The target is a uracil DNA glycosylase superfamily protein from Bacillales, or possibly one domain of it: MNTDDYLQHFLPYIKDLPEPNQLQRSDLIHPNFLIEKNGNLEMYFSPHNEFINSGAKLVIVGITPGWTQMKRAFQEAKQQLGEGASLDNIIKSSKLVARFAGPMRKHLIEMLDTCGVHEIFGLRSCHLLFDHACDLLHTTSVIKYPVFIKGKNYTGYSPKIEQSTLLKTYAYGAFPEELKKIKSKFLLVPLGKRVSAVISKLVENGEIPGDYCLFGFPHPSGANGHRLKQFAEAKDHLQSIVRAYSRQK

The starting binder is a nanobody (VHH) of 125 residues: EVQLVESGGGVVQPGGSLRLSCAASGFTFAIFTMYWYRQAAGIERELIAYIDKDGKTSYVDSVKGRFTISRDNSENTMYLQMNSLRAEDTGLYYCARPVYIGLSGPLAASDLLHWGQGTLVTVSS

A model of the two together, with the target as the first chain:
């Protein structure tokens, strides 16, 4: 549970946003929602980042939220505020609408199902984790908040995380503290090489447990032209970790 | 860039008062816990006081009742009102900000990445 809820500070700015269907980039990538800037890097608040599913048994980790997730989160937050929803419900509903969509979600579900993840949770498919079985799933990023460089999504490569004090402190400080708030034992799915490298270092340093980390899991983006090969090479290893998780009580 | 600029230091007699300011820029001041530290010659920086995003304050025993920390989020400025100053209060006074949002409480100096340059307070007769 997050005891420091930053949504309260940003509420007046969210109330002043245009209607959800009229929301534009300049409304959100705006000083009113800035957390911090460091050189060309700018980190922004988004309401979906405040939600932590403390009971999750599957945790999927990306590099940082992108513009699309941010936009969806704010559209939902504006809508829910207009309907009088509680702050906790706004944070949760913002997360539910913002996480993984389109072809990326399809690729992610296919790989998770092939690894047997759906079976260990008694589901017909991991598709249901994004629907009525959503209490099993937490999605997050090693850099919790949206980051832009010269107005474009930060993707993990330029600068490298280790080359930026801002990015380092979130990836190696805030991220492991977020994971400690999840009370269940969970499978951890790092999406792609950059995320795996961060998580590997945290495991080496004893900051997070490594027993149920699906290292080698490919990034599900359509931009990853090596996804099928990466998955074929890692599949047996990933399946063995999933089976080990299911045998623990 | 995160910048913290302290001001208001000076020379005062024992029993006197000073008011320090810390002007902040490059981040959303209102959502961070903010800290005052001091450093006497030849020793490490020591925590004096901090104030969280909600205005809740905490002080070390040696300054409690004499120092008051406050913040003005509309001006992005933190203050330290120092009354009943003693010779042992002499030193460089730094404002500091945690490495990321969500850190609060009595932090080690290594958890405070952003520091000002310091403002000197000298208490002497």
């Amino acid at each position: 549970m997050n005891t420091d809820d930053y949504l309260q500070h940003f509420l007046p700015y969210i109330k002043d946003l245009p209607e959800p269907n009229q929301l534009q980039r300049s409304d959100l990538i705006h000083p009113n929602f800035l957390i911090e800037k460091n050189g060309n890097l700018e980190m922004y608040f988004s309401p979906h980042n405040e939600f932590i599913n403390s009971g999750a048994k599957l945790v999927i980790v990306g590099i940082t939220p992108g513009w699309t997730q941010m936009k969806r989160a704010f559209q939902e937050a504006k809508q829910q505020l207009g309907e009088g929803a509680s702050l906790d419900n706004i944070i949760k509903s913002s997360k539910l609408v913002a996480r993984f969509a389109g072809p990326m979600r399809k690729h992610l579900i296919e790989m998770l199902d092939t690894c047997g993840v759906h079976e260990i949770f008694g589901l017909r498919s991991c598709h249901l984790l994004f629907d009525h079985a959503c209490d099993l799933l937490h999605t997050t990023s090693v850099i919790k908040y949206p980051v832009f460089i010269k107005g474009k999504n930060y993707t993990g490569y330029s600068p490298k995380i280790e080359q930026s004090t801002l990015l380092k402190t979130y990836a190696y400080g805030a991220f492991p503290e977020e994971l400690k708030k999840i009370k269940s034992k969970f499978l951890l799915v790092p999406l792609g090489k950059r995320v795996s490298a961060v998580i590997s270092k945290l495991v080496e340093n004893g900051e997070i447990p490594g027993d149920y980390c699906l290292f080698g899991f490919p990034h599900p983006s359509g931009a990853n032209g090596h996804r099928l090969k990466q998955f074929a090479e890692a599949k047996d290893h990933l399946q063995s970790i999933v089976r080990a998780y299911s045998r623990q009580k | 860039e995160v910048q913290l600029v302290e001001s208001g230091g000076g020379v005062v007699q024992p029993g006197g008062s000073l008011r320090l300011s810390c002007a902040a820029s490059g981040f959303t001041f209102a959502i961070f816990t903010m800290y005052w530290y001091r450093q006497a010659a030849g020793i490490e920086r020591e925590l004096i006081a901090y104030i969280d995003k909600d205005g809740k304050t905490s002080y070390v025993d040696s300054v409690k009742g004499r120092f008051t920390i406050s913040r003005d989020n509309s001006e992005n400025t933190m203050y330290l009102q120092m009354n009943s100053l003693r010779a042992e209060d002499t030193g460089l006074y730094y404002c500091a900000r945690p490495v990321y949002i969500g850190l609060s409480g009595p932090l080690a100096a290594s958890d405070l990445l952003h520091w000002g340059q310091g403002t000197l307070v000298t208490v002497s007769s």

The site on the target includes helical residues Tyr6, His9 and Phe10, a strand running through Ile35, Glu36 and Lys37, loop residue Tyr145, and a helical surface around Thr169 and Tyr170. The binder's CDR1 loop lies along the strand and against the first helix, while CDR3 spans from target Tyr6 to the Thr169 region. Numbering is sequential along each chain and follows no antibody scheme.

All structures and outcomes here are computed predictions, and none has been confirmed by experiment. Each trial modifies the best design so far, called the template, and is compared with it.

Trial 1 makes the mutation Val99Tyr in CDR3, where valine rests against target Thr169. The variant ranks about level with the template, so valine stays. Tyrosine also touches Thr169, while the hydrogen bonds from binder Tyr100 and Ile101 to the target disappear. The position appears to have room for a ring but offers it no new partner.

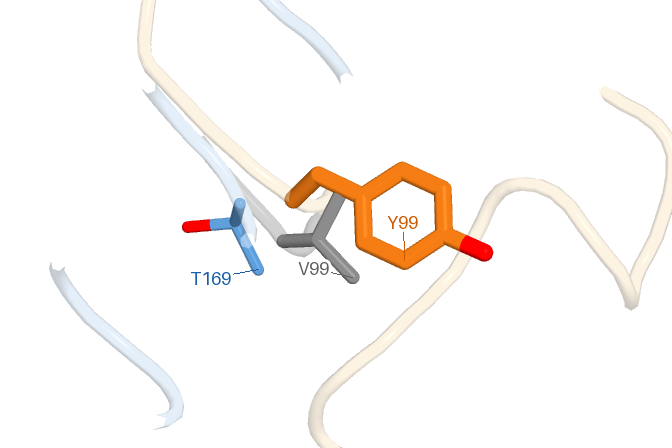
Val99Tyr beside target Thr169, with the old side chain in gray, the new one in orange and the target's residues in blue. Dashes in these pictures mark polar contacts in a single prediction; only those that persist from model to model count as bonds in the text.

Trial 2 introduces Ile31His in CDR1. The isoleucine sits among target Tyr6, His9, Phe10 and Ile35. The result is a large predicted loss, and the template stands. No reliable pose emerges, but a polar imidazole is plausibly a poor match for this largely hydrophobic pocket.

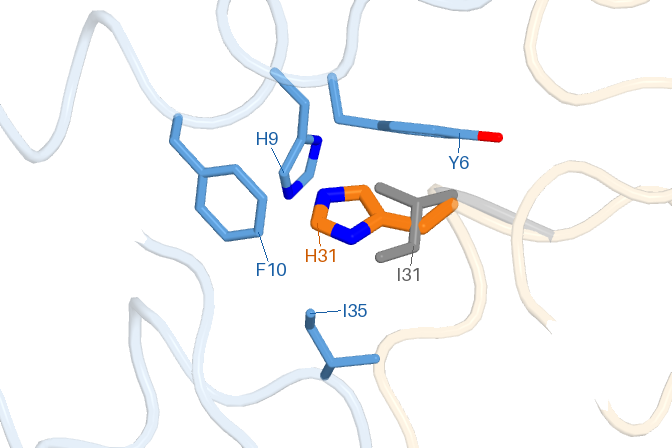
Ile31His overlaid on the template's pose, with target Tyr6, His9, Phe10 and Ile35.

Trial 3, Ile31Leu/Asp111Glu, changes the same pocket residue along with a CDR3 aspartate that has no stable contact with the target. The pair ranks higher and becomes the template. Leu31 keeps the isoleucine's partners, and Glu111 remains unengaged. Leucine branches farther from the backbone and may fit the pocket more comfortably, but the trial cannot assign the gain to either mutation.

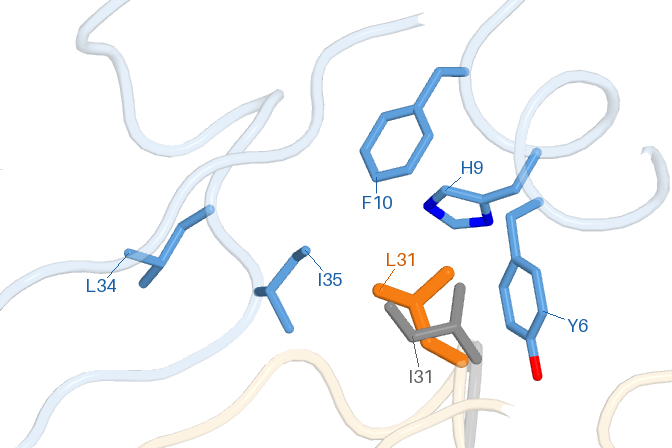
Ile31Leu among target Tyr6, His9, Phe10, Leu34 and Ile35.

Trial 4 is Phe32His/Val99Thr. In the template, Phe32 of CDR1 grazes target Ile35 and Glu36, while Val99 touches target Thr169 and hydrogen-bonds to it through the binder backbone. The variant is inferior by the score and is set aside. His32 has no lasting contact, and Thr99 stays against Thr169 without the hydrogen bond. Either change could be responsible.

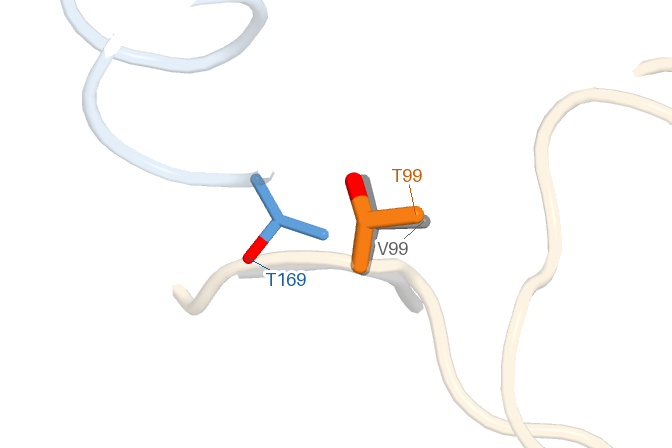
Val99Thr next to target Thr169.

Trial 5 makes Leu31Val, in the pocket formed by target Tyr6, His9, Phe10 and Ile35. This design is expected to be a much weaker binder, so leucine is retained. Valine still meets the helical residues but no longer reaches Ile35, and binder Thr28 now touches His9. Hydrophobic character alone seems insufficient: the side chain probably has to span the gap from helix to strand.

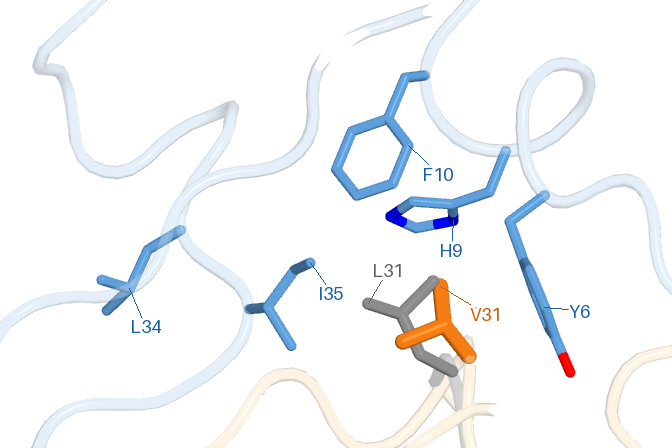
Leu31Val with target Tyr6, His9, Phe10, Leu34 and Ile35.

In trial 6, Leu31Ser replaces the same pocket leucine with a small hydroxyl-bearing residue. It ranks far lower and is dropped. The binder cannot be placed with confidence. Serine would presumably leave the pocket underfilled while bringing a polar group into nonpolar surroundings.

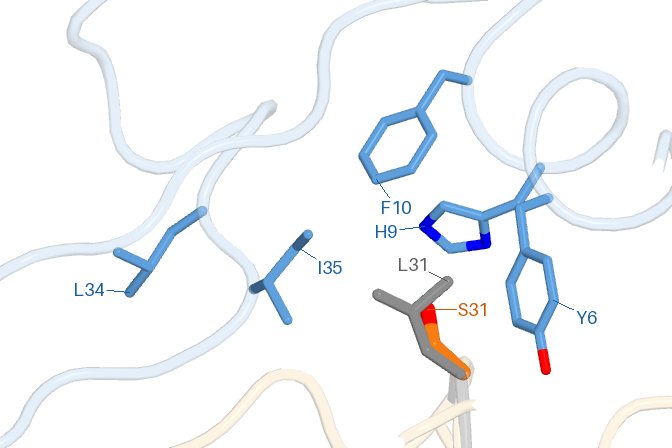
Leu31Ser overlaid on the template's pose, near target Tyr6, His9, Phe10 and Ile35.

Trial 7 tests Thr28Leu in CDR1. The threonine hydrogen-bonds to the backbone of target Leu34 and lies against Ile35, with which it also shares a main-chain hydrogen bond. A predicted loss follows, and threonine stays. The binder shifts, bringing Leu28 against target Tyr6 and His9. Binder Val99 gains contacts with target Leu166 and Tyr170, and binder His114 hydrogen-bonds to Glu36, but binder Val2, Gly26 and Phe27 lose their hold on the strand. The threonine hydroxyl likely helps keep CDR1 aligned there.

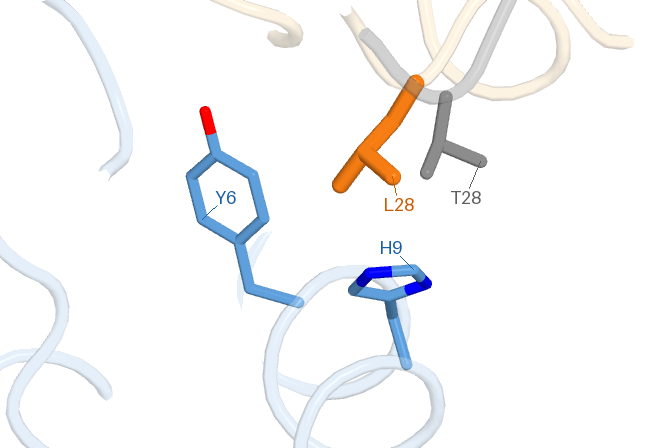
Thr28Leu with target Tyr6 and His9, the old binder superimposed on the new pose.

Trial 8 introduces Arg97Asn in CDR3, where arginine forms a salt bridge with target Glu36. By the score the variant is far inferior, and the template is unchanged. Asn97 finds no steady partner on the target. Being short and neutral, it can probably replace neither the reach nor the charge of arginine.

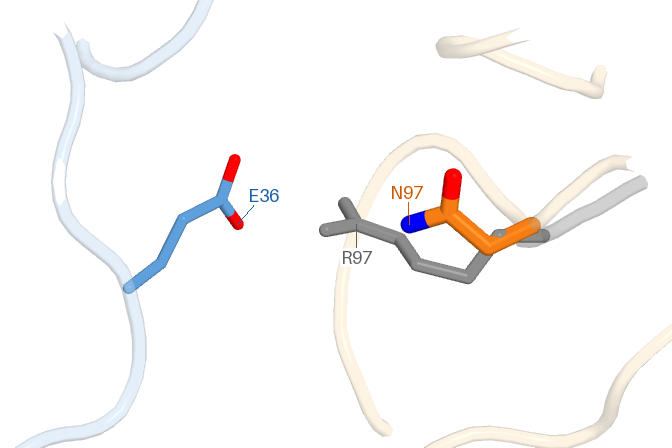
Arg97Asn and target Glu36.

Trial 9, Leu31Tyr, puts an aromatic ring where leucine meets target Tyr6, His9, Phe10 and Ile35. The predicted loss is large, so leucine remains. With no dependable pose, the cause is uncertain, though the rigid phenol may be too bulky and its hydroxyl costly to bury.

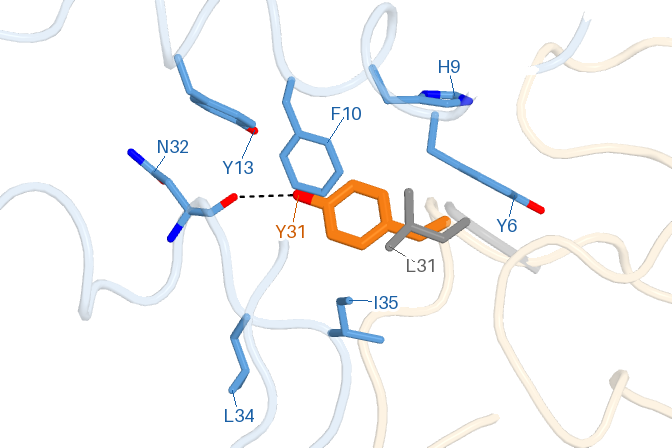
Leu31Tyr with target residues including Tyr6, His9, Phe10, Tyr13 and Ile35.

Trial 10 makes Ile101Trp in CDR3. This isoleucine nestles against target Tyr6, Ile35 and Tyr145. The variant ranks far below the template and is not kept. Its placement on the target is unresolved, and a reasonable inference is that the indole exceeds the space available.

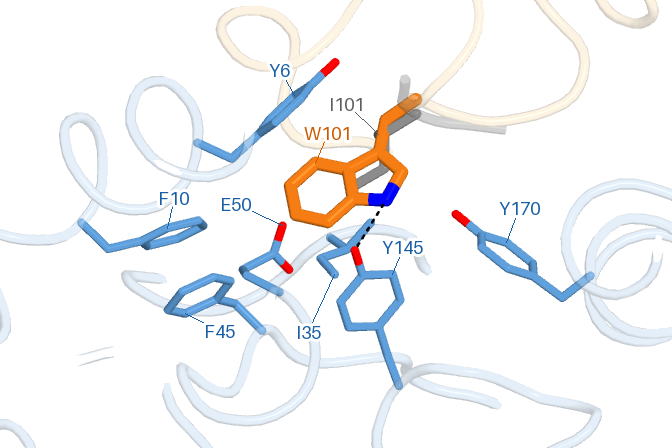
Ile101Trp with target residues including Tyr6, Phe10, Ile35, Tyr145 and Tyr170.

Trial 11 applies Leu31Asn to the leucine lodged between the target's first helix and Ile35. A much weaker binder is expected, and the template holds. Again the prediction settles on no trustworthy pose. Asparagine resembles leucine in outline but ends in a polar amide, which suggests that this pocket needs a nonpolar surface as well as a suitable shape.

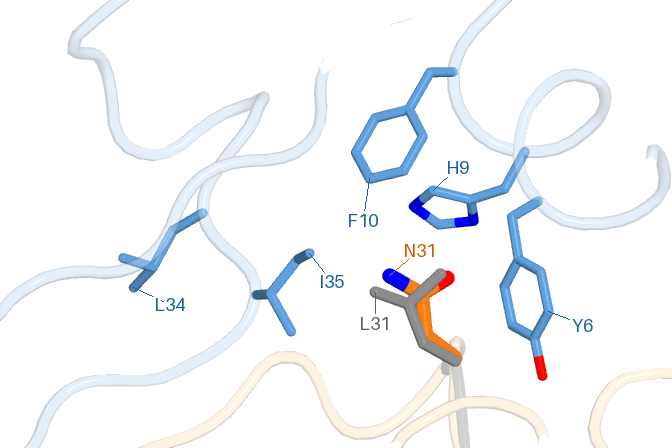
Leu31Asn overlaid on the template's pose, beside target Tyr6, His9, Phe10 and Ile35.

Trial 12 tests Ile101Leu, at the CDR3 residue that touches target Tyr6, Ile35 and Tyr145. The variant is superior by the score and becomes the template. Leu101 keeps those contacts, and its backbone makes a hydrogen bond to target Tyr170 that was present at the start but absent from the preceding template. Binder Phe32 also settles against Ile35. Since the two side chains are isomers, the altered branching probably lets the loop seat better.

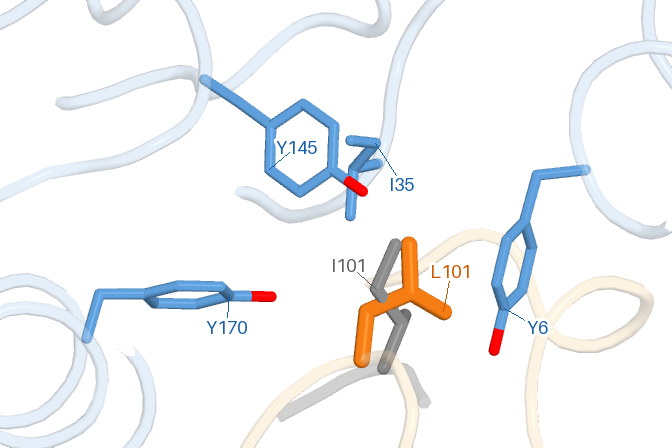
Ile101Leu among target Tyr6, Ile35, Tyr145 and Tyr170.

Trial 13, Leu101Asn, replaces that leucine, with its nonpolar contacts and its backbone bond to target Tyr170. The design ranks much lower, so Leu101 is kept. Asparagine hydrogen-bonds to Tyr170 but gives up target Tyr6, Ile35 and Tyr145. Elsewhere, binder Phe32 leaves Ile35 and binder Thr28 meets target His9. A hydrogen bond apparently cannot make up for the lost hydrophobic packing.

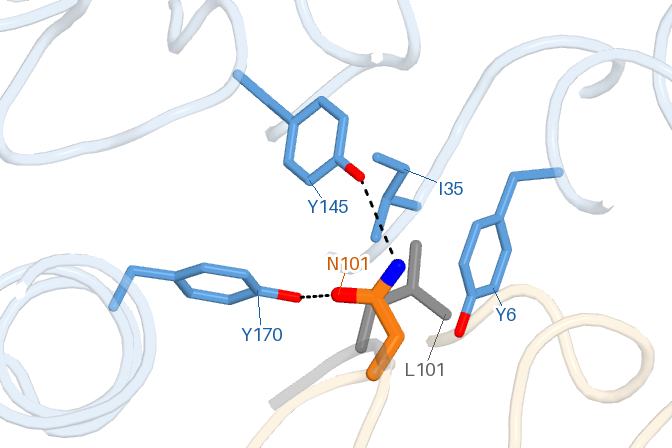
Leu101Asn with target Tyr6, Ile35, Tyr145 and Tyr170.

Trial 14 introduces Val99Asn, where valine contacts target Thr169 and makes a backbone hydrogen bond to it. The outcome is a predicted gain, and Asn99 joins the template. It stays against Thr169 without the hydrogen bond, while binder Tyr100 picks up a contact with Thr169. A small adjustment of the loop may help, but the contacts do not clearly explain the gain.

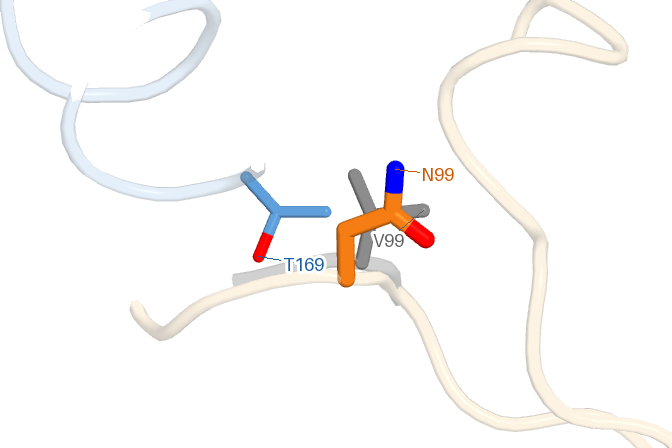
Val99Asn beside target Thr169.

Trial 15 makes Tyr100Leu in CDR3. The tyrosine lies across target Thr169, Tyr170, Gly173 and Ala174 and hydrogen-bonds to the Gly173 backbone. This variant is expected to bind far more weakly, and tyrosine stays. Leucine touches the same residues, but the bond to Gly173 is lost, as is that from binder Leu101 to Tyr170. A new salt bridge between binder Lys53 and target Asp5 does not compensate. The flat ring and its hydroxyl likely anchor CDR3 on this helix.

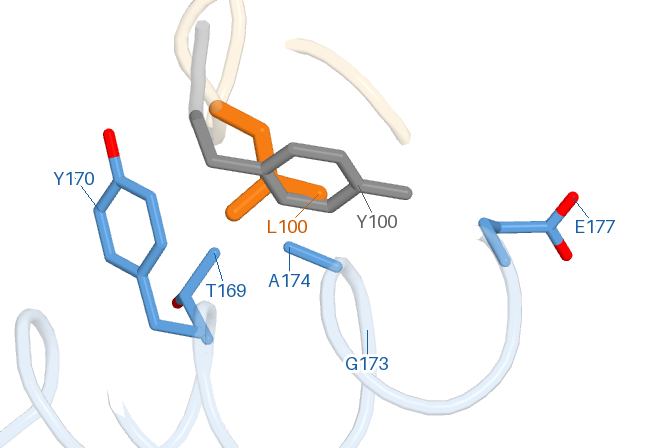
Tyr100Leu with target Thr169, Tyr170, Gly173, Ala174 and Glu177.

Trial 16 is Gly26His/Leu31Phe, both in CDR1. Gly26 shares a main-chain hydrogen bond with target Lys37, and Leu31 contacts target Tyr6, His9, Phe10 and Ile35. The pair ranks lower and is not adopted. His26 preserves the bond, whereas Phe31 touches only Phe10. A poorly fitting ring would agree with the other results at position 31, although an effect of His26 cannot be excluded.

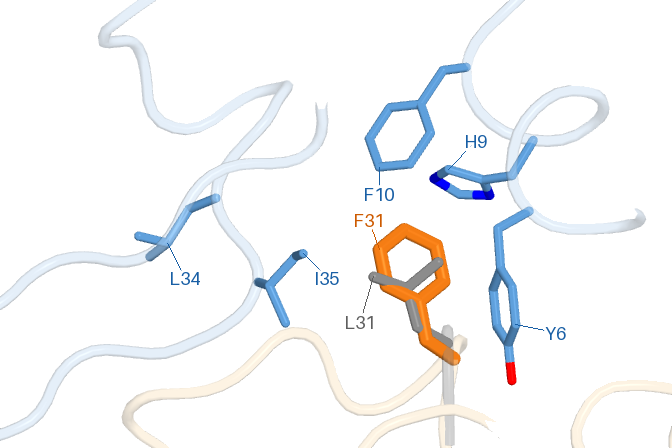
Leu31Phe with target Tyr6, His9, Phe10, Leu34 and Ile35.

The best design of the series carries Ile31Leu/Val99Asn/Ile101Leu/Asp111Glu, ranks far higher than the start and has a confidently predicted interface: EVQLVESGGGVVQPGGSLRLSCAASGFTFALFTMYWYRQAAGIERELIAYIDKDGKTSYVDSVKGRFTISRDNSENTMYLQMNSLRAEDTGLYYCARPNYLGLSGPLAASELLHWGQGTLVTVSS

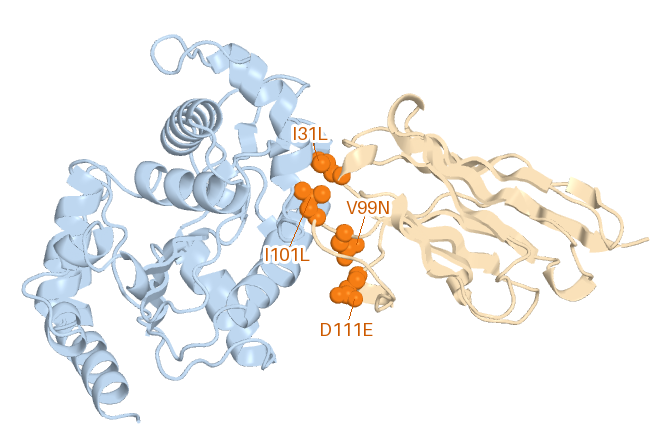
The final complex, with the target in pale blue, the binder in pale orange and the side chains that differ from the start as orange spheres.

Against this target, the predictions favor medium-sized aliphatic side chains at binder positions 31 and 101, both bearing on target Tyr6 and Ile35. The best design has leucine at each, though only at 101 is its advantage over isoleucine isolated. They also favor three polar anchors on the binder: Thr28 against the target backbone at Leu34 and Ile35, Arg97 paired with target Glu36, and Tyr100 lying on the helix and bonded to target Gly173. Position 99 is more permissive, with asparagine preferred. The changes to avoid are polar or bulky aromatic residues at 31 and 101, a shorter side chain at 31, and replacements that strip an anchor of its hydroxyl or charge.